# Side-Chain Swaps in an Antibody Fv Against a Photobacterium Antitoxin Domain

The target was the antitoxin Xre/MbcA/ParS-like toxin-binding domain-containing protein from Photobacterium.

Target sequence: MAKSLEQANELLRSWGATIAQCNTAFPTTADQIESDTRINTLFSIQESLELLFNDAKQRQGFMTSTHKNMFDNHKPLSLIANGKLDDLIEVQRQIRSLVCI

Starting Fv, numbered sequentially along each chain: VH: DVQLQESGPSLVKPSQTLSLTCSVTGDVDSLLGWSWIRKFPGNRLEYMGYVFISGKIRYNPSLKSRISITRDTSKNQYYLDLNSVTTEDTATYYCANQELDYWGQGTLVTVSA VL: DIVLTQSPATLSVTPGNSVSLSCRASQSIETYLHWYQQKSHESPRLLIKAVSTRLSGIPSRFSGSGSGTDFTLSINSVETEDFGMYFCQQDYQPPSTFGGGTKLEIK

Structure prediction before any mutation:
């Protein structure tokens, strides 16, 4: 499934990202392969969130809150938007663990 | 903090349905889902199934024809039904949250004639 | 199903010594490997998530390592409260599965 950068930005905004966070989520130093990985990871996270939560407000609430013993005491959205690919992938892994049982 | 507690019969006859309740108290709004796990004699653990806060349910395929998980969100109770039990279903049954960092105390269910 | 094989089945140790417990997966599970402790008459207790991340309140003498198919739980300077069963668990591919356990007992 091929998703665009515009679709990824719309997804980030649906999670509560600011315009600034959308910009930092895709560093200008990333090549096309890394940018595609980031896009695919975001949509993988969304698939998991849809299993957990039926509505977008609940998904936004999860992404903008801290959670005990998860995400190193950061909001998931903050890690996704900090520009570090490893942090994005780690958010995916932790959410995937919530639904892969 | 969240507390989970299993309840139900400790003895069930073969071919009957094993029915257990998980009661949840404390910060219930922080939970993302609920799981049933069992431990057989000999220390083998088996993940049985779960229900997400969305209401979606997943079962271990090995149990799919026999297992039913339901909930009553108004009572903060989650129910396990396992049909057509045999002595091989003798185990300690646990409920736990989705992250598996909060577990009930467990309840031993013996299936015996 | 992904099979997790724990070895040894039983590990006898004198308090104060260090031990390593092995968990091997039948296929790569990346870092989706978690460790639990279960003492007699207690429920399982999650110790370590995703190979190496200790949960809050878990003593630093517990550490985990590995990736892919080979994973290790290390306990430095075992204390008497550490004796019991240890299980690994994968949540990479449904259904989630547990290893057969290692019993840690006093030598």
């Amino acid at each position: 499934m091929a998703k665009s950068l515009e679709q990824a930005n719309e997804l980030l905004r649906s999670w509560g990202a600011t315009i600034a966070q959308c910009n930092t989520a895709f560093p200008t130093t990333a090549d096309q392969i890394e940018s595609d990985t980031r896009i695919n990871t975001l949509f993988s996270i969304q698939e998991s969130l849809e299993l957990l939560f039926n509505d977008a407000k609940q998904r936004q609430g999860f992404m903008t809150s801290t959670h005990k013993n998860m995400f190193d005491n950061h909001k998931p959205l903050s890690l996704i938007a900090n520009g570090k690919l490893d942090d994005l992938i780690e958010v995916q892994r932790q959410i995937r663990s919530l639904v892969c049982i | 903090d969240v507390q989970l507690q299993e309840s139900g019969p400790s003895l069930v006859k073969p071919s009957q349905t094993l029915s257990l309740t998980c009661s949840v108290t404390g910060d219930v709004d922080s939970l993302l889902g609920w799981s049933w796990i069992r431990k057989f004699p000999g220390n083998r653990l088996e993940y049985m199934g779960y229900v997400f806060i969305s209401g979606k349910i997943r079962y271990n395929p090995s149990l799919k024809s026999r297992i039913s998980i339901t909930r009553d969100t108004s009572k903060n109770q989650y129910y396990l039904d396992l049909n057509s039990v045999t002595t091989e279903d003798t185990a300690t049954y646990y409920c736990a949250n989705q992250e598996l960092d909060y577990w009930g105390q467990g309840t031993l269910v013996t299936v015996s004639a | 199903d992904i099979v997790l094989t724990q070895s040894p089945a039983t590990l006898s140790v004198t308090p104060g010594n260090s031990v390593s417990l092995s968990c091997r997966a039948s296929q790569s599970i990346e870092t989706y490997l978690h460790w639990y402790q279960q003492k007699s008459h207690e429920s399982p207790r999650l110790l370590i998530k995703a190979v190496s991340t200790r949960l809050s309140g878990i003593p630093s003498r517990f550490s985990g390592s590995g990736s892919g198919t080979d994973f290790t739980l290390s306990i430095n300077s075992v204390e008497t409260e550490d004796f019991g069963m240890y299980f690994c668990q994968q949540d990479y591919q449904p259904p989630s599965t547990f290893g057969g356990g290692t019993k840690l007992e006093i030598k």

All structures and outcomes here were computed from a structural model, and although plausible, none was verified by measurement.

## The VL loops and the target's C-terminal end

The first candidate combined VH Glu99 to Ser with VL Tyr92 to Phe. The glutamate had rested against target Met70 and Leu98, and the tyrosine's backbone had hydrogen-bonded to target Arg96. The pair ranked level with the starting design, which remained the working design. Serine only grazed Leu98, while phenylalanine kept the backbone bond and leaned on Arg96.

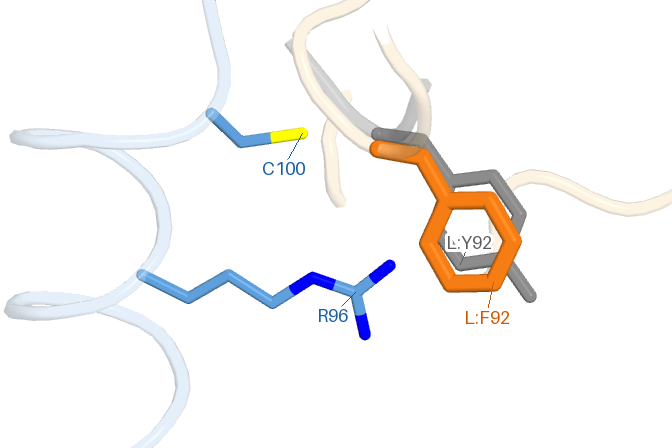
VL Tyr92 to Phe near target Arg96 and Cys100, with the old side chain in gray, the new one in orange and target residues in blue. The close-ups each come from a single predicted structure, whose polar contacts are dashed; the text follows the consensus of the predictions, so the two can differ.

VL Asp91, which lay against target Ser97 and hydrogen-bonded to it, was next changed to Asn. This swap was expected to enhance affinity and was carried into the working design. Asparagine kept a bond to Ser97 and added one to its backbone. The likely reason was that an amide can donate a hydrogen bond to a backbone carbonyl, which a charged carboxylate cannot.

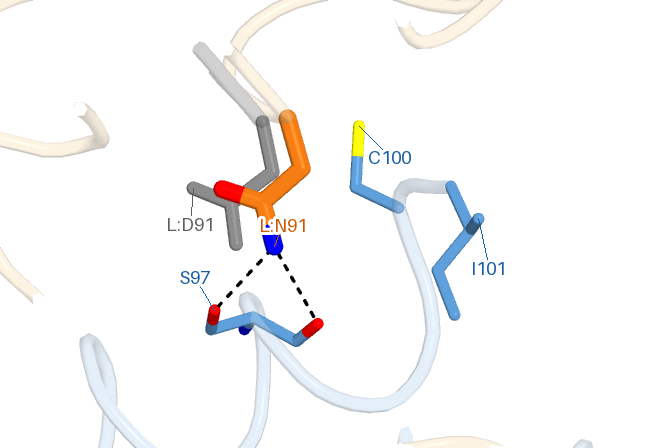
VL Asp91 to Asn with target Ser97, Cys100 and Ile101.

VL Thr53 to Lys altered a residue with no stable hold on the target. Predicted affinity was essentially unchanged, and threonine stayed. Lysine formed a salt bridge with target Glu90, but at the rim of the interface, competition from water may have cancelled its value.

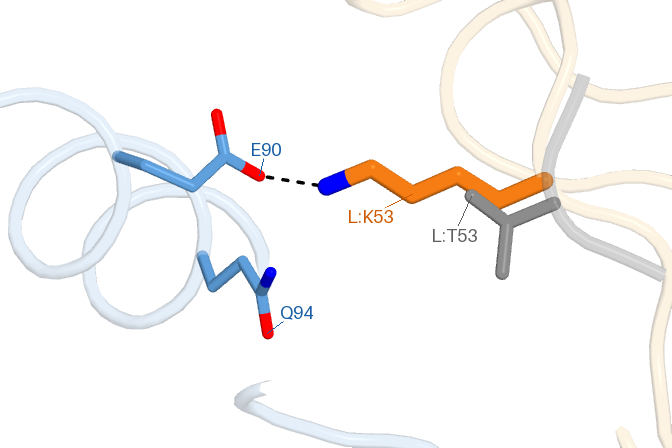
VL Thr53 to Lys with target Glu90 and Gln94.

VL Ser96 to Gly removed a side chain that sat against Ile101, the target's last residue. The candidate performed comparably in silico and was not adopted. Glycine scarcely reached Ile101, suggesting that the serine's packing had contributed little.

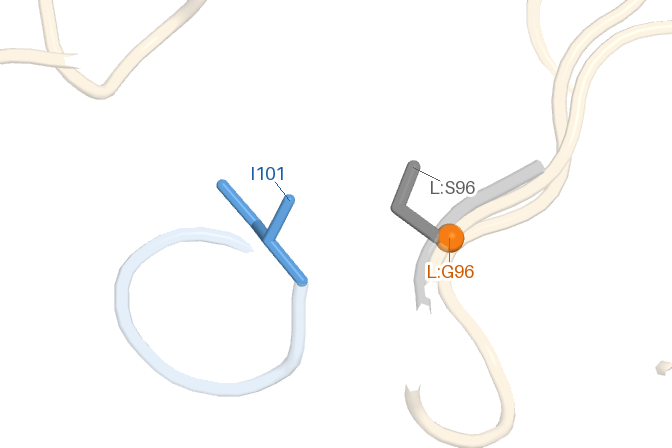
VL Ser96 to Gly with target Ile101.

## VH Ser54 and the surrounding loops

VH Ser54 to Arg was tested with VL Thr31 to Arg. The serine had hydrogen-bonded to the backbone of target Leu51 and Leu52, bonded through its own backbone to target Asn54, and touched target Phe53. The threonine had only brushed target Arg93. The modelled interface deteriorated sharply, and both swaps were dropped. VH Arg54 lost the serine's bonds, neighbouring VH Ile53 left Phe53, and VL Arg31 placed a positive charge beside Arg93. Either the disrupted loop or charge repulsion could have been responsible.

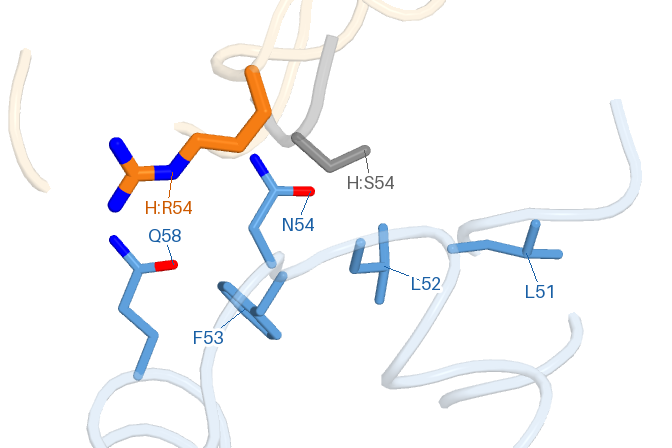
VH Ser54 to Arg with target Leu51, Leu52, Phe53, Asn54 and Gln58.

Another candidate paired VH Ser30 to Asn, at a position without lasting target contact, with VL Tyr92 to Asn, where the backbone bonded to target Arg96. It ranked no higher or lower and was set aside. VH Asn30 also found no steady partner, while VL Asn92 retained the bond, as phenylalanine had. A bond made by the main chain evidently tolerated quite different side chains.

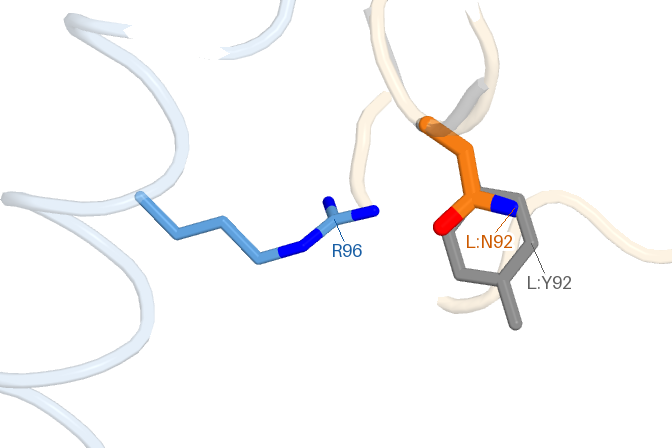
VL Tyr92 to Asn with target Arg96.

VH Ser54 to Phe, replacing the serine bonded to the target's Leu51–Asn54 stretch, accompanied VL Pro94 to Ile, beside target Cys100. This candidate was expected to be a much weaker binder and was discarded. Isoleucine preserved the Cys100 contact. The new ring lay against target Phe53 and Gln58, but the serine's bonds vanished, and VH Leu32 and Ile53 lost Phe53. Bulk at VH 54 seemed the likelier cause, although the swaps were not separated.

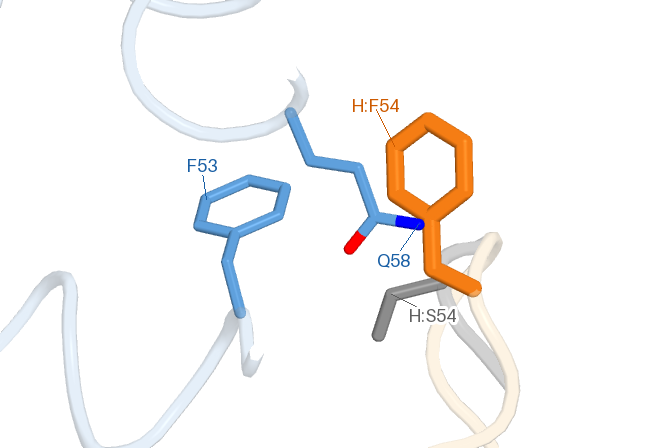
VH Ser54 to Phe with target Phe53 and Gln58, the old binder laid onto the new pose.

VH Gln98 to Gly came with VL Ser96 to Arg. The glutamine had packed against target Leu98 and bonded to its backbone, while the serine had touched target Ile101. The candidate matched the working design in silico without replacing it. Glycine lost Leu98, whereas arginine bonded to the backbone of target Ser97 and Cys100 and gained a main-chain bond with Ile101. Loss and gain may have balanced, or neither may have mattered much.

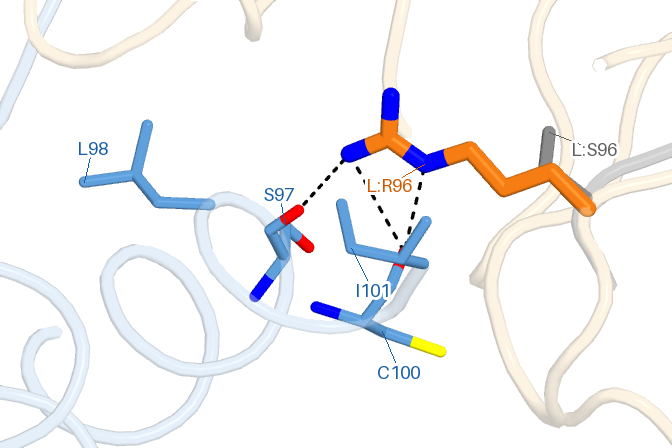
VL Ser96 to Arg with target Ser97, Leu98, Cys100 and Ile101.

VH Ser54 to Leu, again at the serine bonded to target Leu51, Leu52 and Asn54, was combined with VH Arg58 to Glu, whose arginine had just grazed target Leu51. The pair ranked far lower and was rejected. The model could not place this Fv reliably, so no new contacts could be assigned. Loss of the serine's hydroxyl and the charge reversal were both possible causes.

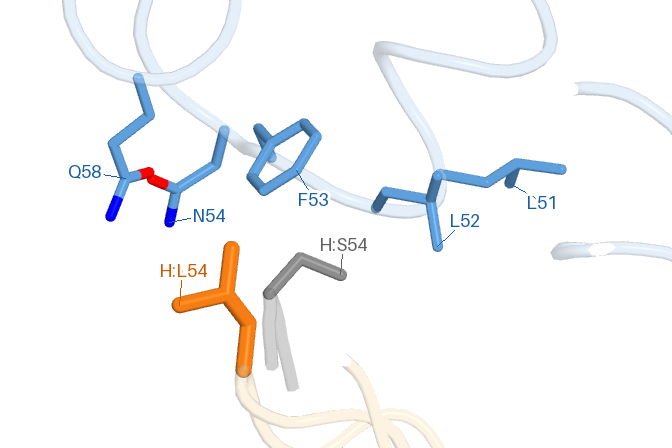
VH Ser54 to Leu with target Leu51, Leu52, Phe53, Asn54 and Gln58.

## VH CDR2 and the target's Glu50–Asn54 stretch

VH Phe52 to Leu was made together with VH Lys56 to Arg. The phenylalanine had covered target Leu51, Leu52 and Val99. The lysine had touched Leu51 and bonded to target Asn54 and the backbone of target Glu50. The candidate outperformed the working design in silico and took its place. Leucine retained both target leucines, while arginine kept only the Leu51 contact. VH Tyr50 now packed against Val99, and VH Leu32 and Leu100 reached target Phe62 and Ile101, respectively. The smaller residue at VH 52 perhaps let the surfaces settle closer, though this pair alone could not establish that.

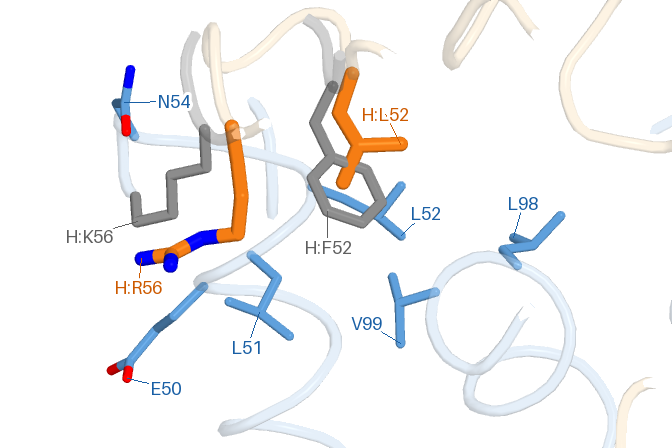
VH Phe52 to Leu and VH Lys56 to Arg with target Glu50, Leu51, Leu52, Asn54, Leu98 and Val99.

VH Ser54 to Asn was then paired with VL Tyr32 to Trp. The serine had remained bonded along target Leu51–Asn54, and the tyrosine had rested on target Arg93. The swaps were expected to reduce affinity greatly, and neither was kept. Asparagine still bonded to Leu51, Leu52 and Asn54, and tryptophan reached both Arg93 and Arg96, so these contacts did not explain the decline. Elsewhere, however, VH Leu52 left target Leu51 and bonds to target Lys68 and Asn69 disappeared, hinting that the larger residues had shifted the fit.

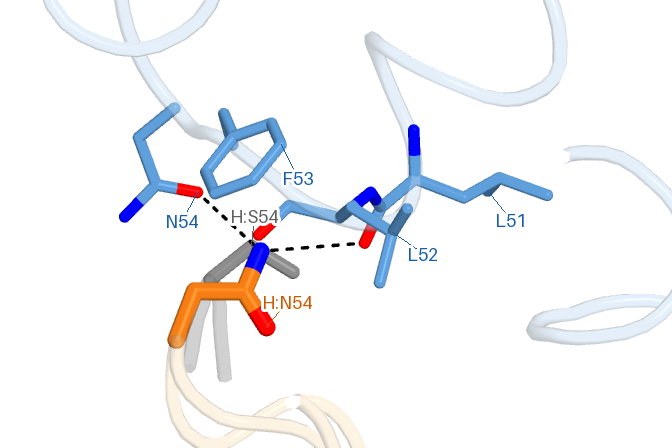
VH Ser54 to Asn with target Leu51, Leu52, Phe53 and Asn54.

VH Ile53, which packed against target Phe53, was changed to Met. The candidate underperformed in silico, so isoleucine was retained. Methionine touched the same ring, leaving no obvious explanation in the contacts, though its flexible chain may have fitted less snugly.

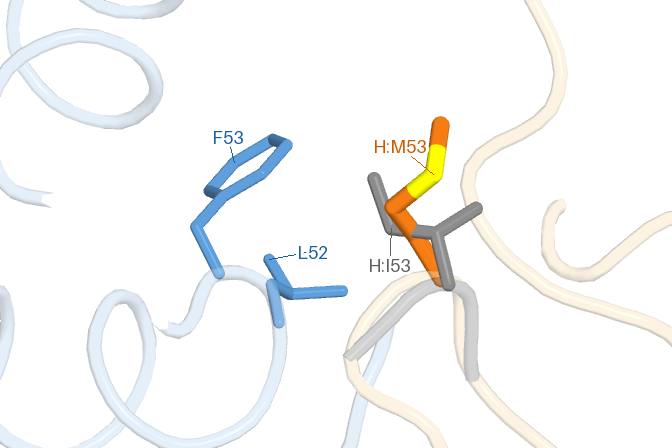
VH Ile53 to Met with target Leu52 and Phe53.

VH Ile53 to Ala shortened the same partner of target Phe53. This candidate was expected to be a weaker binder and was not pursued. Alanine made no lasting contact, and VH Ser54 lost its main-chain bond with target Leu52. Together with the methionine result, this suggested a need for both reach and a branched shape.

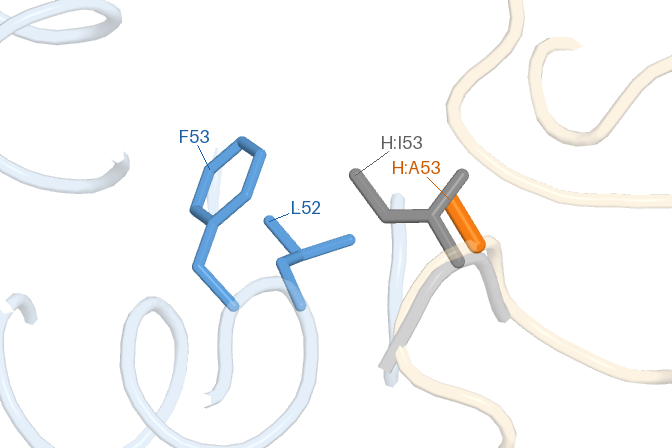
VH Ile53 to Ala with target Leu52 and Phe53.

VH Arg56 to Lys restored the original residue where arginine had lain against target Leu51. The ranking barely moved, and arginine stayed. Lysine kept that contact and recovered its bonds to target Glu50 and Asn54, apparently without net benefit. This pointed to VH Phe52 to Leu as the source of the earlier gain.

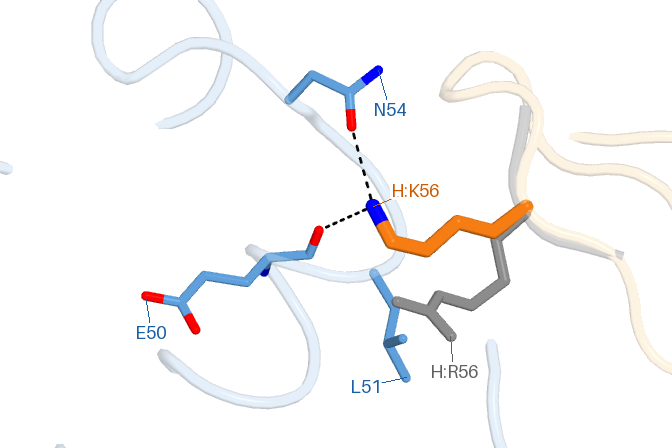
VH Arg56 to Lys with target Glu50, Leu51 and Asn54.

VH Leu52 to Ile reshaped the side chain lying against target Leu51 and Leu52. The modelled interface deteriorated, and leucine was kept. Isoleucine held only target Leu52, while VH Tyr50 and Leu100 lost their packing on target Val99 and Ile101. Branching nearer the backbone probably suited this site poorly, so reduced size relative to phenylalanine was not enough.

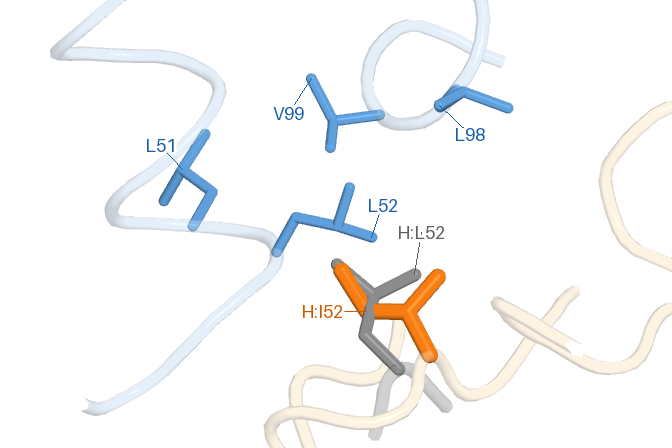
VH Leu52 to Ile with target Leu51, Leu52, Leu98 and Val99.

## The interface as a whole

The best design carried VL Asp91 to Asn, VH Phe52 to Leu and VH Lys56 to Arg. It ranked far higher than the starting Fv, and its interface was predicted with confidence.

Final sequence: VH: DVQLQESGPSLVKPSQTLSLTCSVTGDVDSLLGWSWIRKFPGNRLEYMGYVLISGRIRYNPSLKSRISITRDTSKNQYYLDLNSVTTEDTATYYCANQELDYWGQGTLVTVSA VL: DIVLTQSPATLSVTPGNSVSLSCRASQSIETYLHWYQQKSHESPRLLIKAVSTRLSGIPSRFSGSGSGTDFTLSINSVETEDFGMYFCQQNYQPPSTFGGGTKLEIK

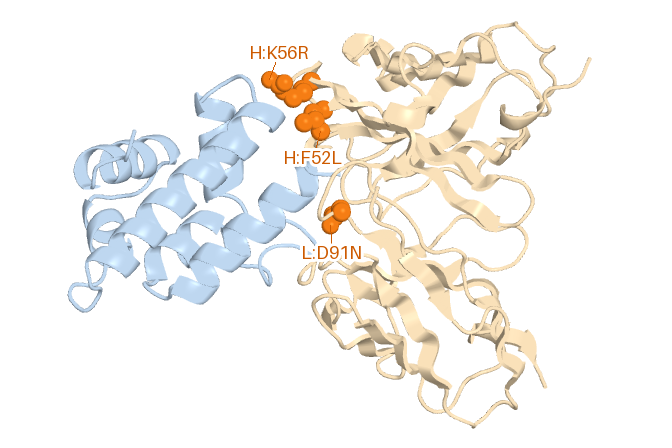
The whole final complex, with the target in pale blue, the binder in pale orange and side chains that differ from the start as orange spheres.

Against target Leu51–Asn54, the predictions favored leucine at VH 52, isoleucine at VH 53 and a small, hydrogen-bonding serine at VH 54, with either lysine or arginine at VH 56. At target Ser97, they favored a neutral amide at VL 91 over an acid. VH Leu32, Tyr47, Tyr50 and Leu100 supplied further packing across target Phe53, Phe62, Leu98, Val99 and Ile101, although these residues were never varied. VL 53, 92 and 96 appeared permissive.

The predictions weighed against Phe or Ile at VH 52 and Met or Ala at VH 53. Most strongly, they disfavored every candidate with a larger residue at VH 54, though each also carried a second swap. Overall, they favored well-fitted aliphatic side chains and hydrogen bonds to the target's backbone over added bulk or peripheral charge.